# Single-residue swaps in a minibinder against a Eubacteriales Metanogen output domain-containing protein

An isoleucine on a β-strand marks the site studied here on the Metanogen output domain-containing protein from Eubacteriales. It offers a nonpolar surface amid charged and polar side chains. The binder is an 88-residue minibinder that faces this site with its first and third helices. All structures and all effects on binding are computed predictions, not measurements.

Target sequence: MKEKNEMENFHAEWAACLLEGLENNCPAEIRQACLEKCACFHYRVNNMDCLLEKYVGDLVGFTDFLQREYGWIIQIDNNNKRIMVDENKDFCVCPITAATHGKVSTILCDCSAHYASKMFSRVLEKEVGAKVKRSFLRDGLSCIYEIVIE

Starting binder sequence: NSNITPEEFAEVAEFYLNVGAQNVEKLLAEAEGATRERLEALREEVQRLQQALAEGTMPQDEMQRNLKVLIDDVFALMHQVDAELAAQ

A model of the two together, with the target as the first chain:
């Protein structure tokens, strides 16, 4: 039991070291490409294309679902073609953050932004970008993403 | 404490207040009785916080706490309105 928890912490701490290495040693463009690949893996493993199929073409239905079922806070700003999305949690939901007790590079949050970009791109039927505006790891605030609709 | 700049905080605060305002108006269209009265009080709270943000009169940590309470109340009233409509 103790050894099992130490092994789980080992993997998370190993990943945290890798993320620190990316932050300190790689240009931002390379970091984002690496994190995007991780987000694509996560998206695929969660079977998200299938789960989101019923919301393809239905942004309002998707955002209403996120609000009512998961407590997300969402504003669509048509004037700027942007969507603001807040996970509405007072902790970081990432398993790596939990296993490292928050001792992980804040670039981890960019992986979540790439994941959000993939979800909204599926629903909007076009590629959209996403940025971390705030996150618990970076700011001690909830994780907030900005989705840019072109 | 947060490393957020005052300008960045104002942007986030405006986001929460806009969401609050939009949902309160949406819920008021369907609410009656005591639930409606609570929503009208919440509308006034949104306006108070909007003014405090614009004037810069409220400390950032206090505004953050008030915004959390506001959003929690919006979700609670959303569920209350949903329950009342389902009972009709």
């Amino acid at each position: 039991m103790k050894e099992k928890n130490e092994m789980e912490n080992f993997h998370a701490e190993w990943a945290a070291c890798l993320l620190e290495g990316l932050e300190n040693n790689c240009p931002a463009e390379i970091r984002q490409a690496c994190l995007e690949k991780c987000a694509c893996f996560h998206y695929r493993v969660n079977n998200m294309d299938c789960l989101l199929e019923k919301y393809v073409g239905d942004l309002v239905g998707f955002t209403d679902f996120l609000q009512r079922e998961y407590g997300w806070i969402i504003q669509i700003d048509n004037n700027n073609k942007r969507i603001m999305v807040d996970e509405n949690k007072d902790f970081c939901v990432c398993p790596i953050t939990a296993a490292t007790h928050g001792k992980v590079s804040t670039i981890l949050c960019d992986c979540s932004a790439h994941y959000a970009s993939k979800m909204f791109s599926r629903v909007l039927e076009k590629e959209v970008g996403a940025k971390v505006k705030r996150s618990f790891l970076r700011d001690g605030l909830s994780c907030i993403y900005e989705i840019v609709i072109e | 404490n947060s490393n957020i700049t005052p300008e960045e905080f104002a942007e986030v605060a405006e986001f929460y207040l806009n969401v609050g305002a939009q949902n309160v108006e949406k819920l008021l269209a369907e609410a009656e009785g005591a639930t409606r009265e609570r929503l009208e009080a919440l509308r006034e709270e949104v306006q108070r916080l909007q003014q405090a943000l614009a004037e810069g009169t409220m400390p950032q940590d206090e505004m953050q706490r008030n915004l959390k309470v506001l959003i929690d109340d919006v979700f609670a009233l959303m569920h209350q309105v949903d329950a009342e409509l389902a009972a009709q």

In the starting model, binder residues Phe15, Tyr16 and Val19 of helix 1 and Ile71 and Phe75 of helix 3 gather around that isoleucine, target Ile73. Each mutant carries one swap and is compared with the parent, meaning the best design up to that point.

1. K68R is predicted to improve affinity for the target. Binder Lys68, in helix 3, has no steady partner, whereas arginine hydrogen-bonds to target Asn88 and to the backbone of target Leu137, and also rests against that leucine. Its broad guanidinium group probably reaches acceptors that the lysine amine misses. The swap is carried forward.

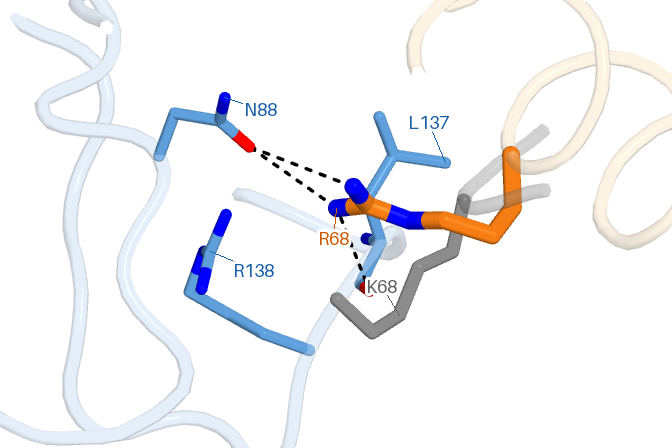
K68R is shown with target Asn88, Leu137 and Arg138, with the old side chain in gray, the new one in orange and target residues in blue. Only one of the repeated predictions is pictured each time, with dashes for its possible hydrogen bonds; only those that persist from model to model count as bonds in the text.

2. Consider E8R, which is expected to worsen binding sharply. Binder Glu8, in helix 1, only grazes target Arg134 in the parent, and with arginine here the binder cannot be placed with confidence. Repulsion between the two arginines is a plausible cause. Glu8 is kept.

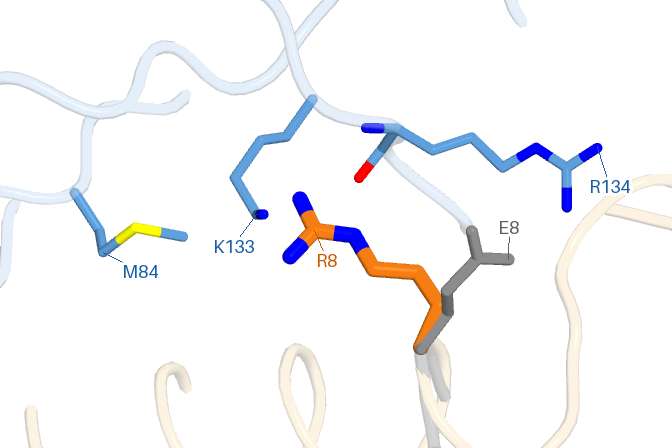
E8R, with the mutant laid onto the parent's pose, is shown with target Met84, Lys133 and Arg134.

3. The predicted effect of L67Y on binding, judged against the parent, is a large reduction. Binder Leu67, in helix 3, lies against target Phe136, while the tyrosine mutant yields no reliable arrangement of the complex. The larger ring and its hydroxyl may not fit where leucine does. Leu67 stays.

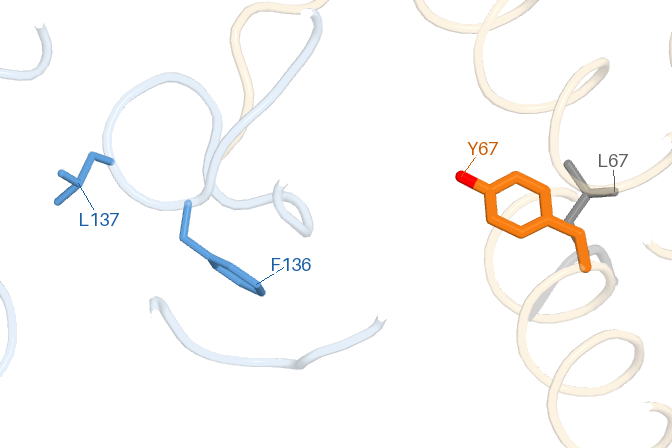
L67Y is shown with target Phe136 and Leu137.

4. With Y16K, the modelled complex stays about as strong as before. Binder Tyr16, in helix 1, touches target Ile73, Phe136 and Leu137 and hydrogen-bonds to target Asp86 and Ser135. Lysine trades all of this for a salt bridge to Asp86, and binder Phe75 loses contact with target Ile73. The charge pair appears roughly to offset the losses, and the parent is unchanged.

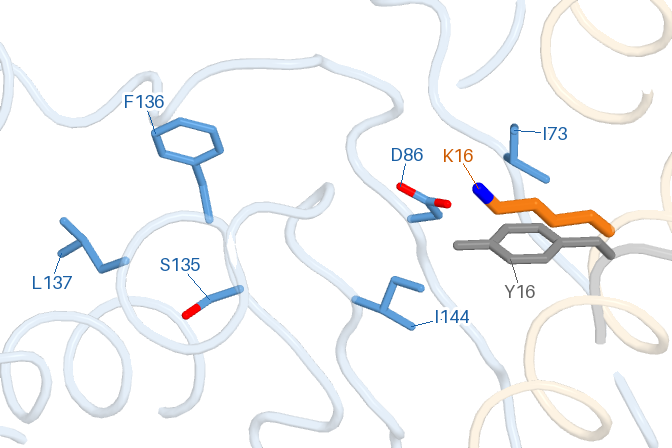
Y16K is shown with target Ile73, Asp86, Ser135, Phe136, Leu137 and Ile144.

5. F75I greatly weakens predicted affinity for the target. Binder Phe75, in helix 3, spreads over target Gln67, Gly71 and Ile73, but the mutant's position on the target is uncertain. A shorter, β-branched side chain probably cannot cover the surface that a glycine leaves open. Phe75 is retained.

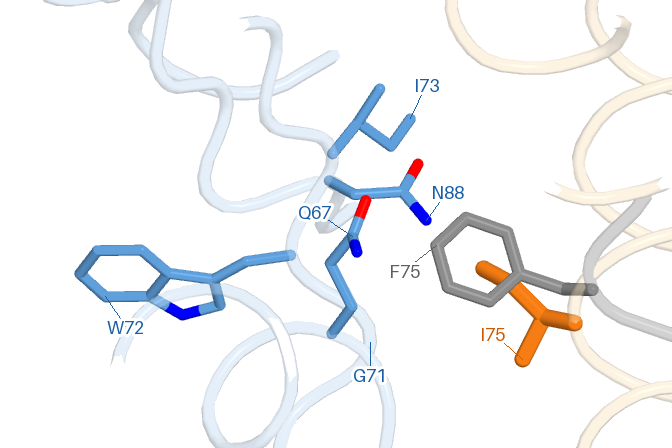
F75I is shown with target Gln67, Gly71, Trp72, Ile73 and Asn88.

6. Consider F75M, which tends to worsen binding in the model. Methionine keeps the contact with target Gly71 but not those with Gln67 and Ile73. Elsewhere, binder Glu8 gains a salt bridge to target Arg134, and binder Phe15 parts from target Ile74. The flexible chain seems to replace the ring only in part, and the swap is dropped.

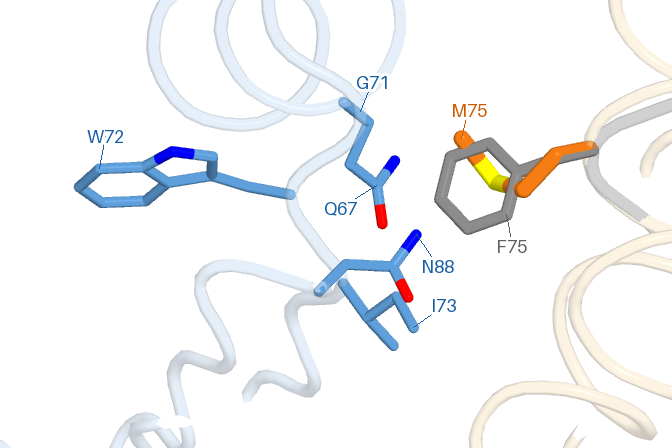
F75M is shown with target Gln67, Gly71, Trp72, Ile73 and Asn88.

7. The computed effect of Y16R on binding is a large improvement over the parent. Arginine gives up the tyrosine's contacts with target Ser135, Phe136 and Leu137, but forms a salt bridge to target Asp86 while still lying against Ile73. Lysine makes the same bridge without benefit, so the advantage may lie in combining charge with nonpolar contact. Nearby shifts may also contribute. Binder Glu11 moves its salt bridge from target Arg82 to Arg134 and escapes the like charge of target Glu146, binder Glu8 replaces Ile4 against target Arg134, and binder Val12 meets target Leu141. The swap is carried forward.

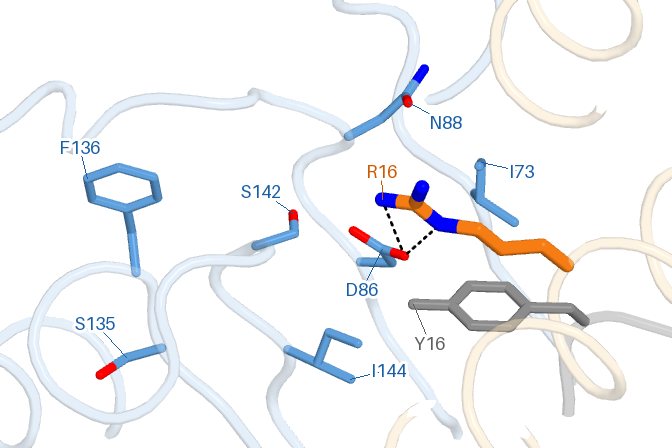
Y16R is shown with target Ile73, Asp86, Asn88, Ser135, Phe136, Ser142 and Ile144.

8. Owing to E11Y, the complex is predicted to weaken greatly. Binder Glu11, in helix 1, pairs with target Arg134, whereas tyrosine leans on target Met84 instead. The new nonpolar contact is apparently a poor exchange for the salt bridge. Glu11 stays.

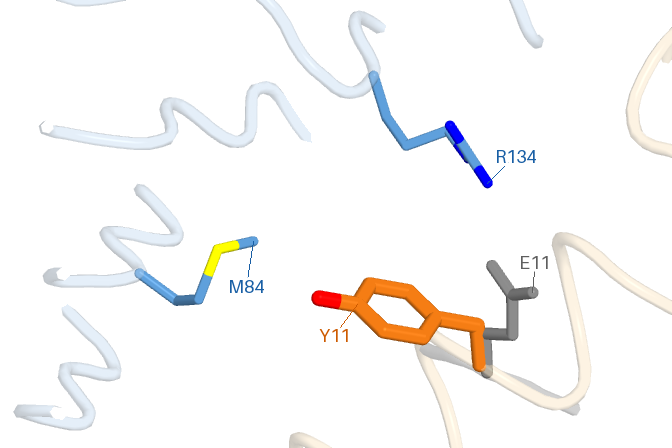
E11Y is shown with target Met84 and Arg134.

9. F9E sharply lowers computed affinity for the target. Binder Phe9, in helix 1, only brushes target Leu141, and glutamate has similarly faint contact with target Arg134. Binder Ile4 regains target Arg134, while binder Arg16 loses target Ile73. The direct contacts do not explain so large a loss, although the ring may help hold its neighbours in place. Phe9 is kept.

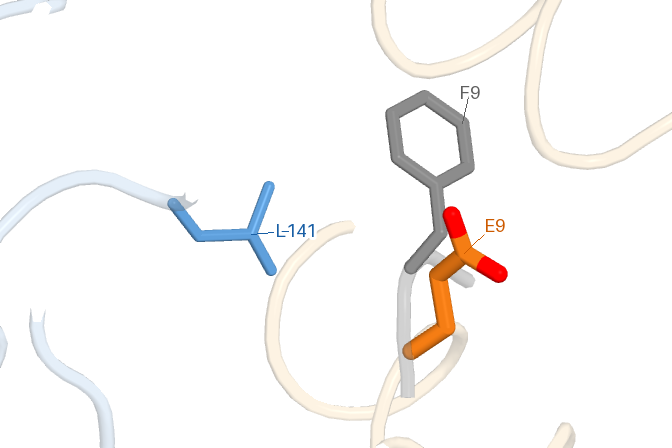
F9E is shown with target Leu141.

10. Consider R68Y, which is expected to worsen binding. Binder Arg68 hydrogen-bonds to Asn88 in a target loop, and tyrosine finds no lasting partner. The rigid ring may be poorly suited to this polar spot. The parent is unchanged.

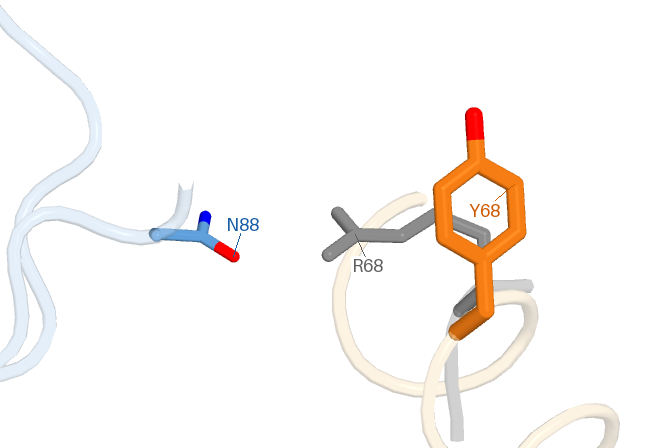
R68Y is shown with target Asn88.

11. The predicted effect of F15H on binding, relative to the parent, is a large reduction. Binder Phe15, in helix 1, lies across the target's strands at Ile73, Gln75, Met84 and Asp86. Histidine exchanges Gln75 for target Ile74, keeps the others and adds a hydrogen bond to the Ile73 backbone. That bond probably cannot repay the cost of burying a smaller, more polar ring. Phe15 is retained.

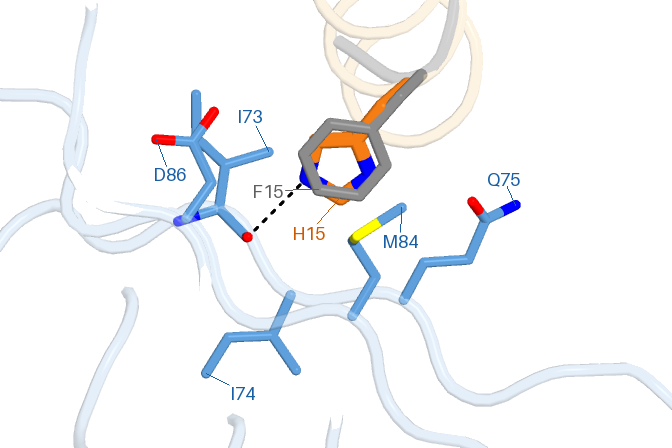
F15H is shown with target Ile73, Ile74, Gln75, Met84 and Asp86.

12. Owing to D82W, the modelled complex weakens. Binder Asp82, in helix 3, forms a salt bridge with the target's own Arg68. Tryptophan rests on that arginine without balancing its charge, and binder Met78 loses its contact there. An acid seems the better partner, and Asp82 stays.

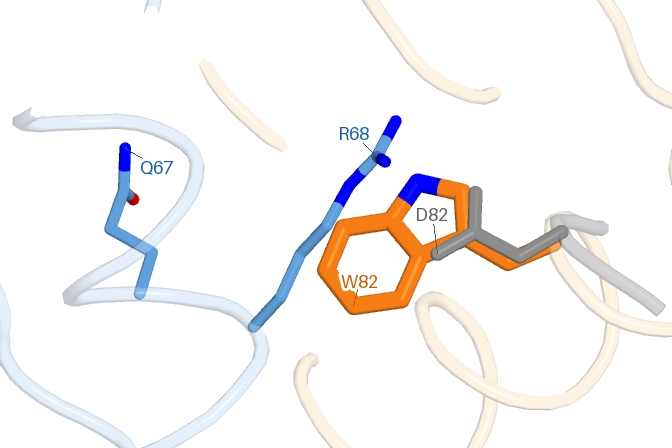
D82W is shown with target Gln67 and Arg68.

13. S2Y leaves predicted affinity for the target about as it is. Binder position 2 sits in the N-terminal loop, where serine and tyrosine alike only skim target Asp139. The added ring seems to find nothing to settle against, and the swap is not adopted.

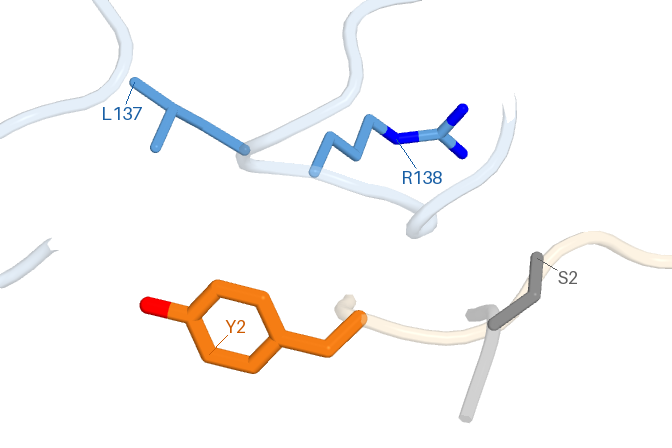
S2Y, with the parent laid onto the mutant's pose, is shown with target Leu137 and Arg138.

14. Consider I71W, which tends to improve binding in the model. Both side chains at this helix 3 position touch target Ile73, so the contact changes lie elsewhere. Binder Phe9 settles on target Leu141, binder Arg16 hydrogen-bonds to target Ser142, and binder His79 hydrogen-bonds to the backbone of target Arg68. Binder Phe15 leaves target Asp86. The bulky indole may adjust how both helices sit on the target. The swap is carried forward.

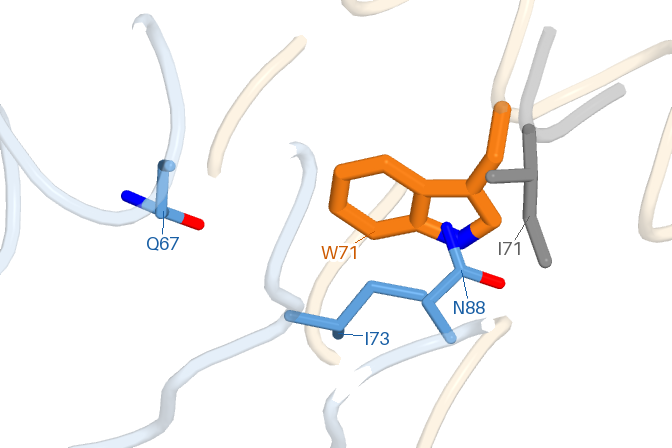
I71W is shown with target Gln67, Ile73 and Asn88.

15. The computed effect of F75L on binding, judged against the parent, is roughly neutral. Binder Phe75 now covers target Gln67 and Gly71, and leucine keeps only Gly71. Methionine keeps that same contact yet fares worse than its own parent, so contacts alone do not explain the difference. Leucine's shape may fit better, or binder Trp71 may make the phenyl ring less necessary. Phe75 is kept.

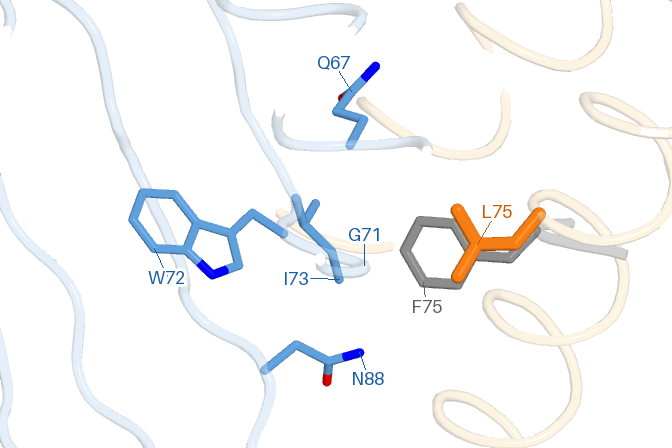
F75L is shown with target Gln67, Gly71, Trp72, Ile73 and Asn88.

16. Owing to M78Q, the complex is expected to weaken. Binder Met78, in helix 3, lies along target Arg68, as does the glutamine. Binder Phe75 loses target Gln67, while binder Asn3 gains a backbone-to-backbone hydrogen bond with target Asp139. Methionine probably suits the arginine's hydrocarbon stem better than a polar amide does, and it is retained.

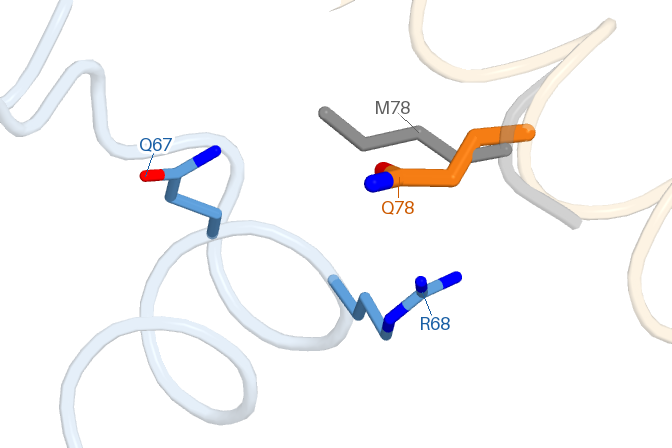
M78Q is shown with target Gln67 and Arg68.

17. R16Y, a return to the starting residue, greatly weakens predicted affinity for the target. Tyrosine still touches target Ile73, but meets target Asp86 through close contact and a hydrogen bond in place of the salt bridge, and the bond to target Ser142 disappears. Binder Ile4 and Phe9 lose target Leu141, and binder Glu11 loses its bridge to target Arg134. New contacts by binder Phe15, Val19 and Phe75 do not compensate. This suggests that Arg16 helps to seat helix 1 as a whole, and it stays.

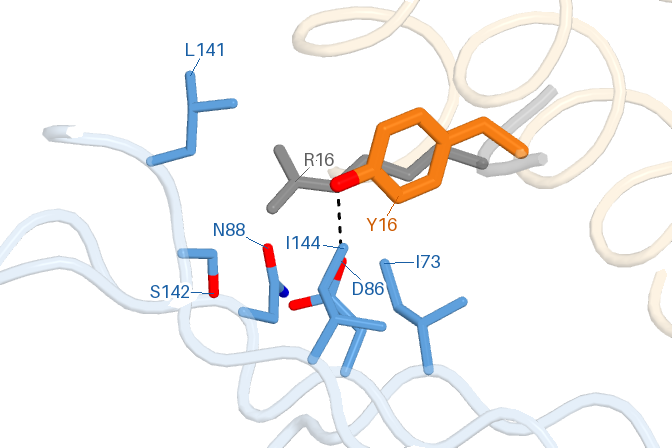
R16Y is shown with target Ile73, Asp86, Asn88, Leu141, Ser142 and Ile144.

18. Consider R68K, also a reversion, which is predicted to leave binding largely alone. Binder Arg68 now lies against target Asn88, hydrogen-bonds to its side chain and backbone, and forms a salt bridge with target Asp90. Lysine holds no steady contact, so the contacts do not explain the result. The swaps adopted since mutant 1 may have made this arginine dispensable. The parent keeps it.

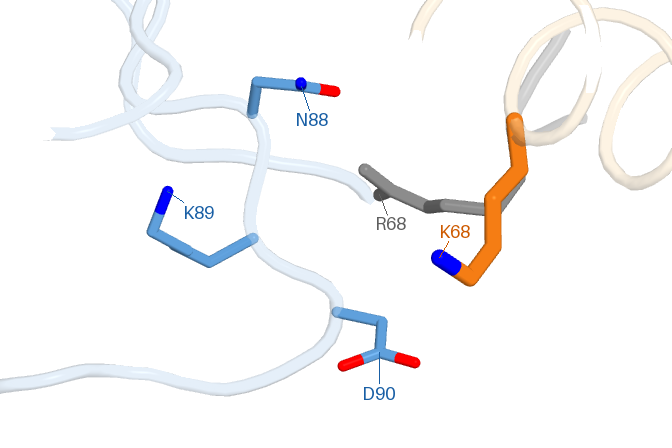
R68K is shown with target Asn88, Lys89 and Asp90.

19. The modelled effect of D82W on binding, now judged against the Trp71 parent, is again a reduction. The salt bridge to target Arg68 gives way to simple contact with the indole, and binder Phe15 regains target Asp86. The same result in two parents supports a preference for the charge pair. Asp82 is kept.

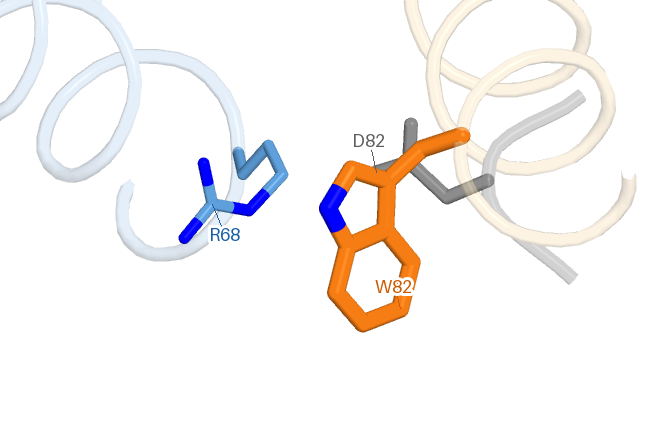
D82W is shown with target Arg68.

The best design overall is mutant 14, which carries Y16R, K68R and I71W. It is predicted to bind far better than the starting design, and its interface is modelled with confidence.

Final binder sequence: NSNITPEEFAEVAEFRLNVGAQNVEKLLAEAEGATRERLEALREEVQRLQQALAEGTMPQDEMQRNLRVLWDDVFALMHQVDAELAAQ

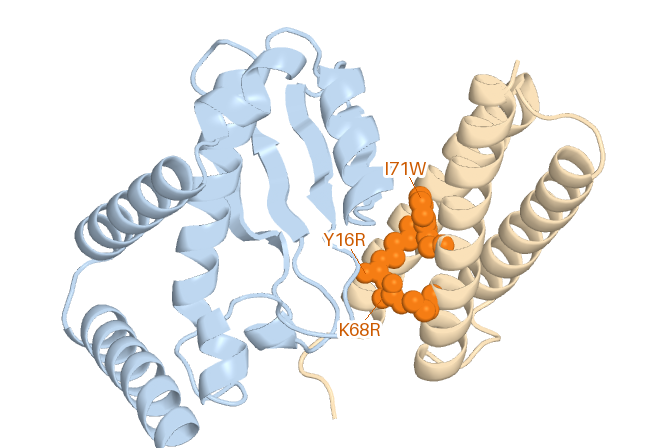
The whole final complex is shown with the target in pale blue, the binder in pale orange and the side chains that differ from the start as orange spheres.

Taken together, the predictions favor a nonpolar cover over target Ile73, surrounded by matched charges. On binder helix 1, they most clearly favor arginine at position 16, which reaches both target Ile73 and Asp86; lysine does no better there than tyrosine. They also favor phenylalanine at binder positions 9 and 15, and glutamate at 8 and 11 facing target Arg134.

On binder helix 3, the predictions favor tryptophan at 71, leucine at 67 and phenylalanine at 75, where leucine is tolerated alongside Trp71. Methionine at 78 and aspartate at 82 suit the target's Arg68. Arginine at binder position 68 helps in the starting design but is interchangeable with lysine in the final one, and position 2 accepts serine or tyrosine.

The changes to avoid in the binder, on these predictions, are a positive charge at 8, more polar side chains at 9, 15 and 78, isoleucine or methionine at 75, tyrosine at 67 or 68, and aromatic rings in place of the salt-bridging acids at 11 and 82.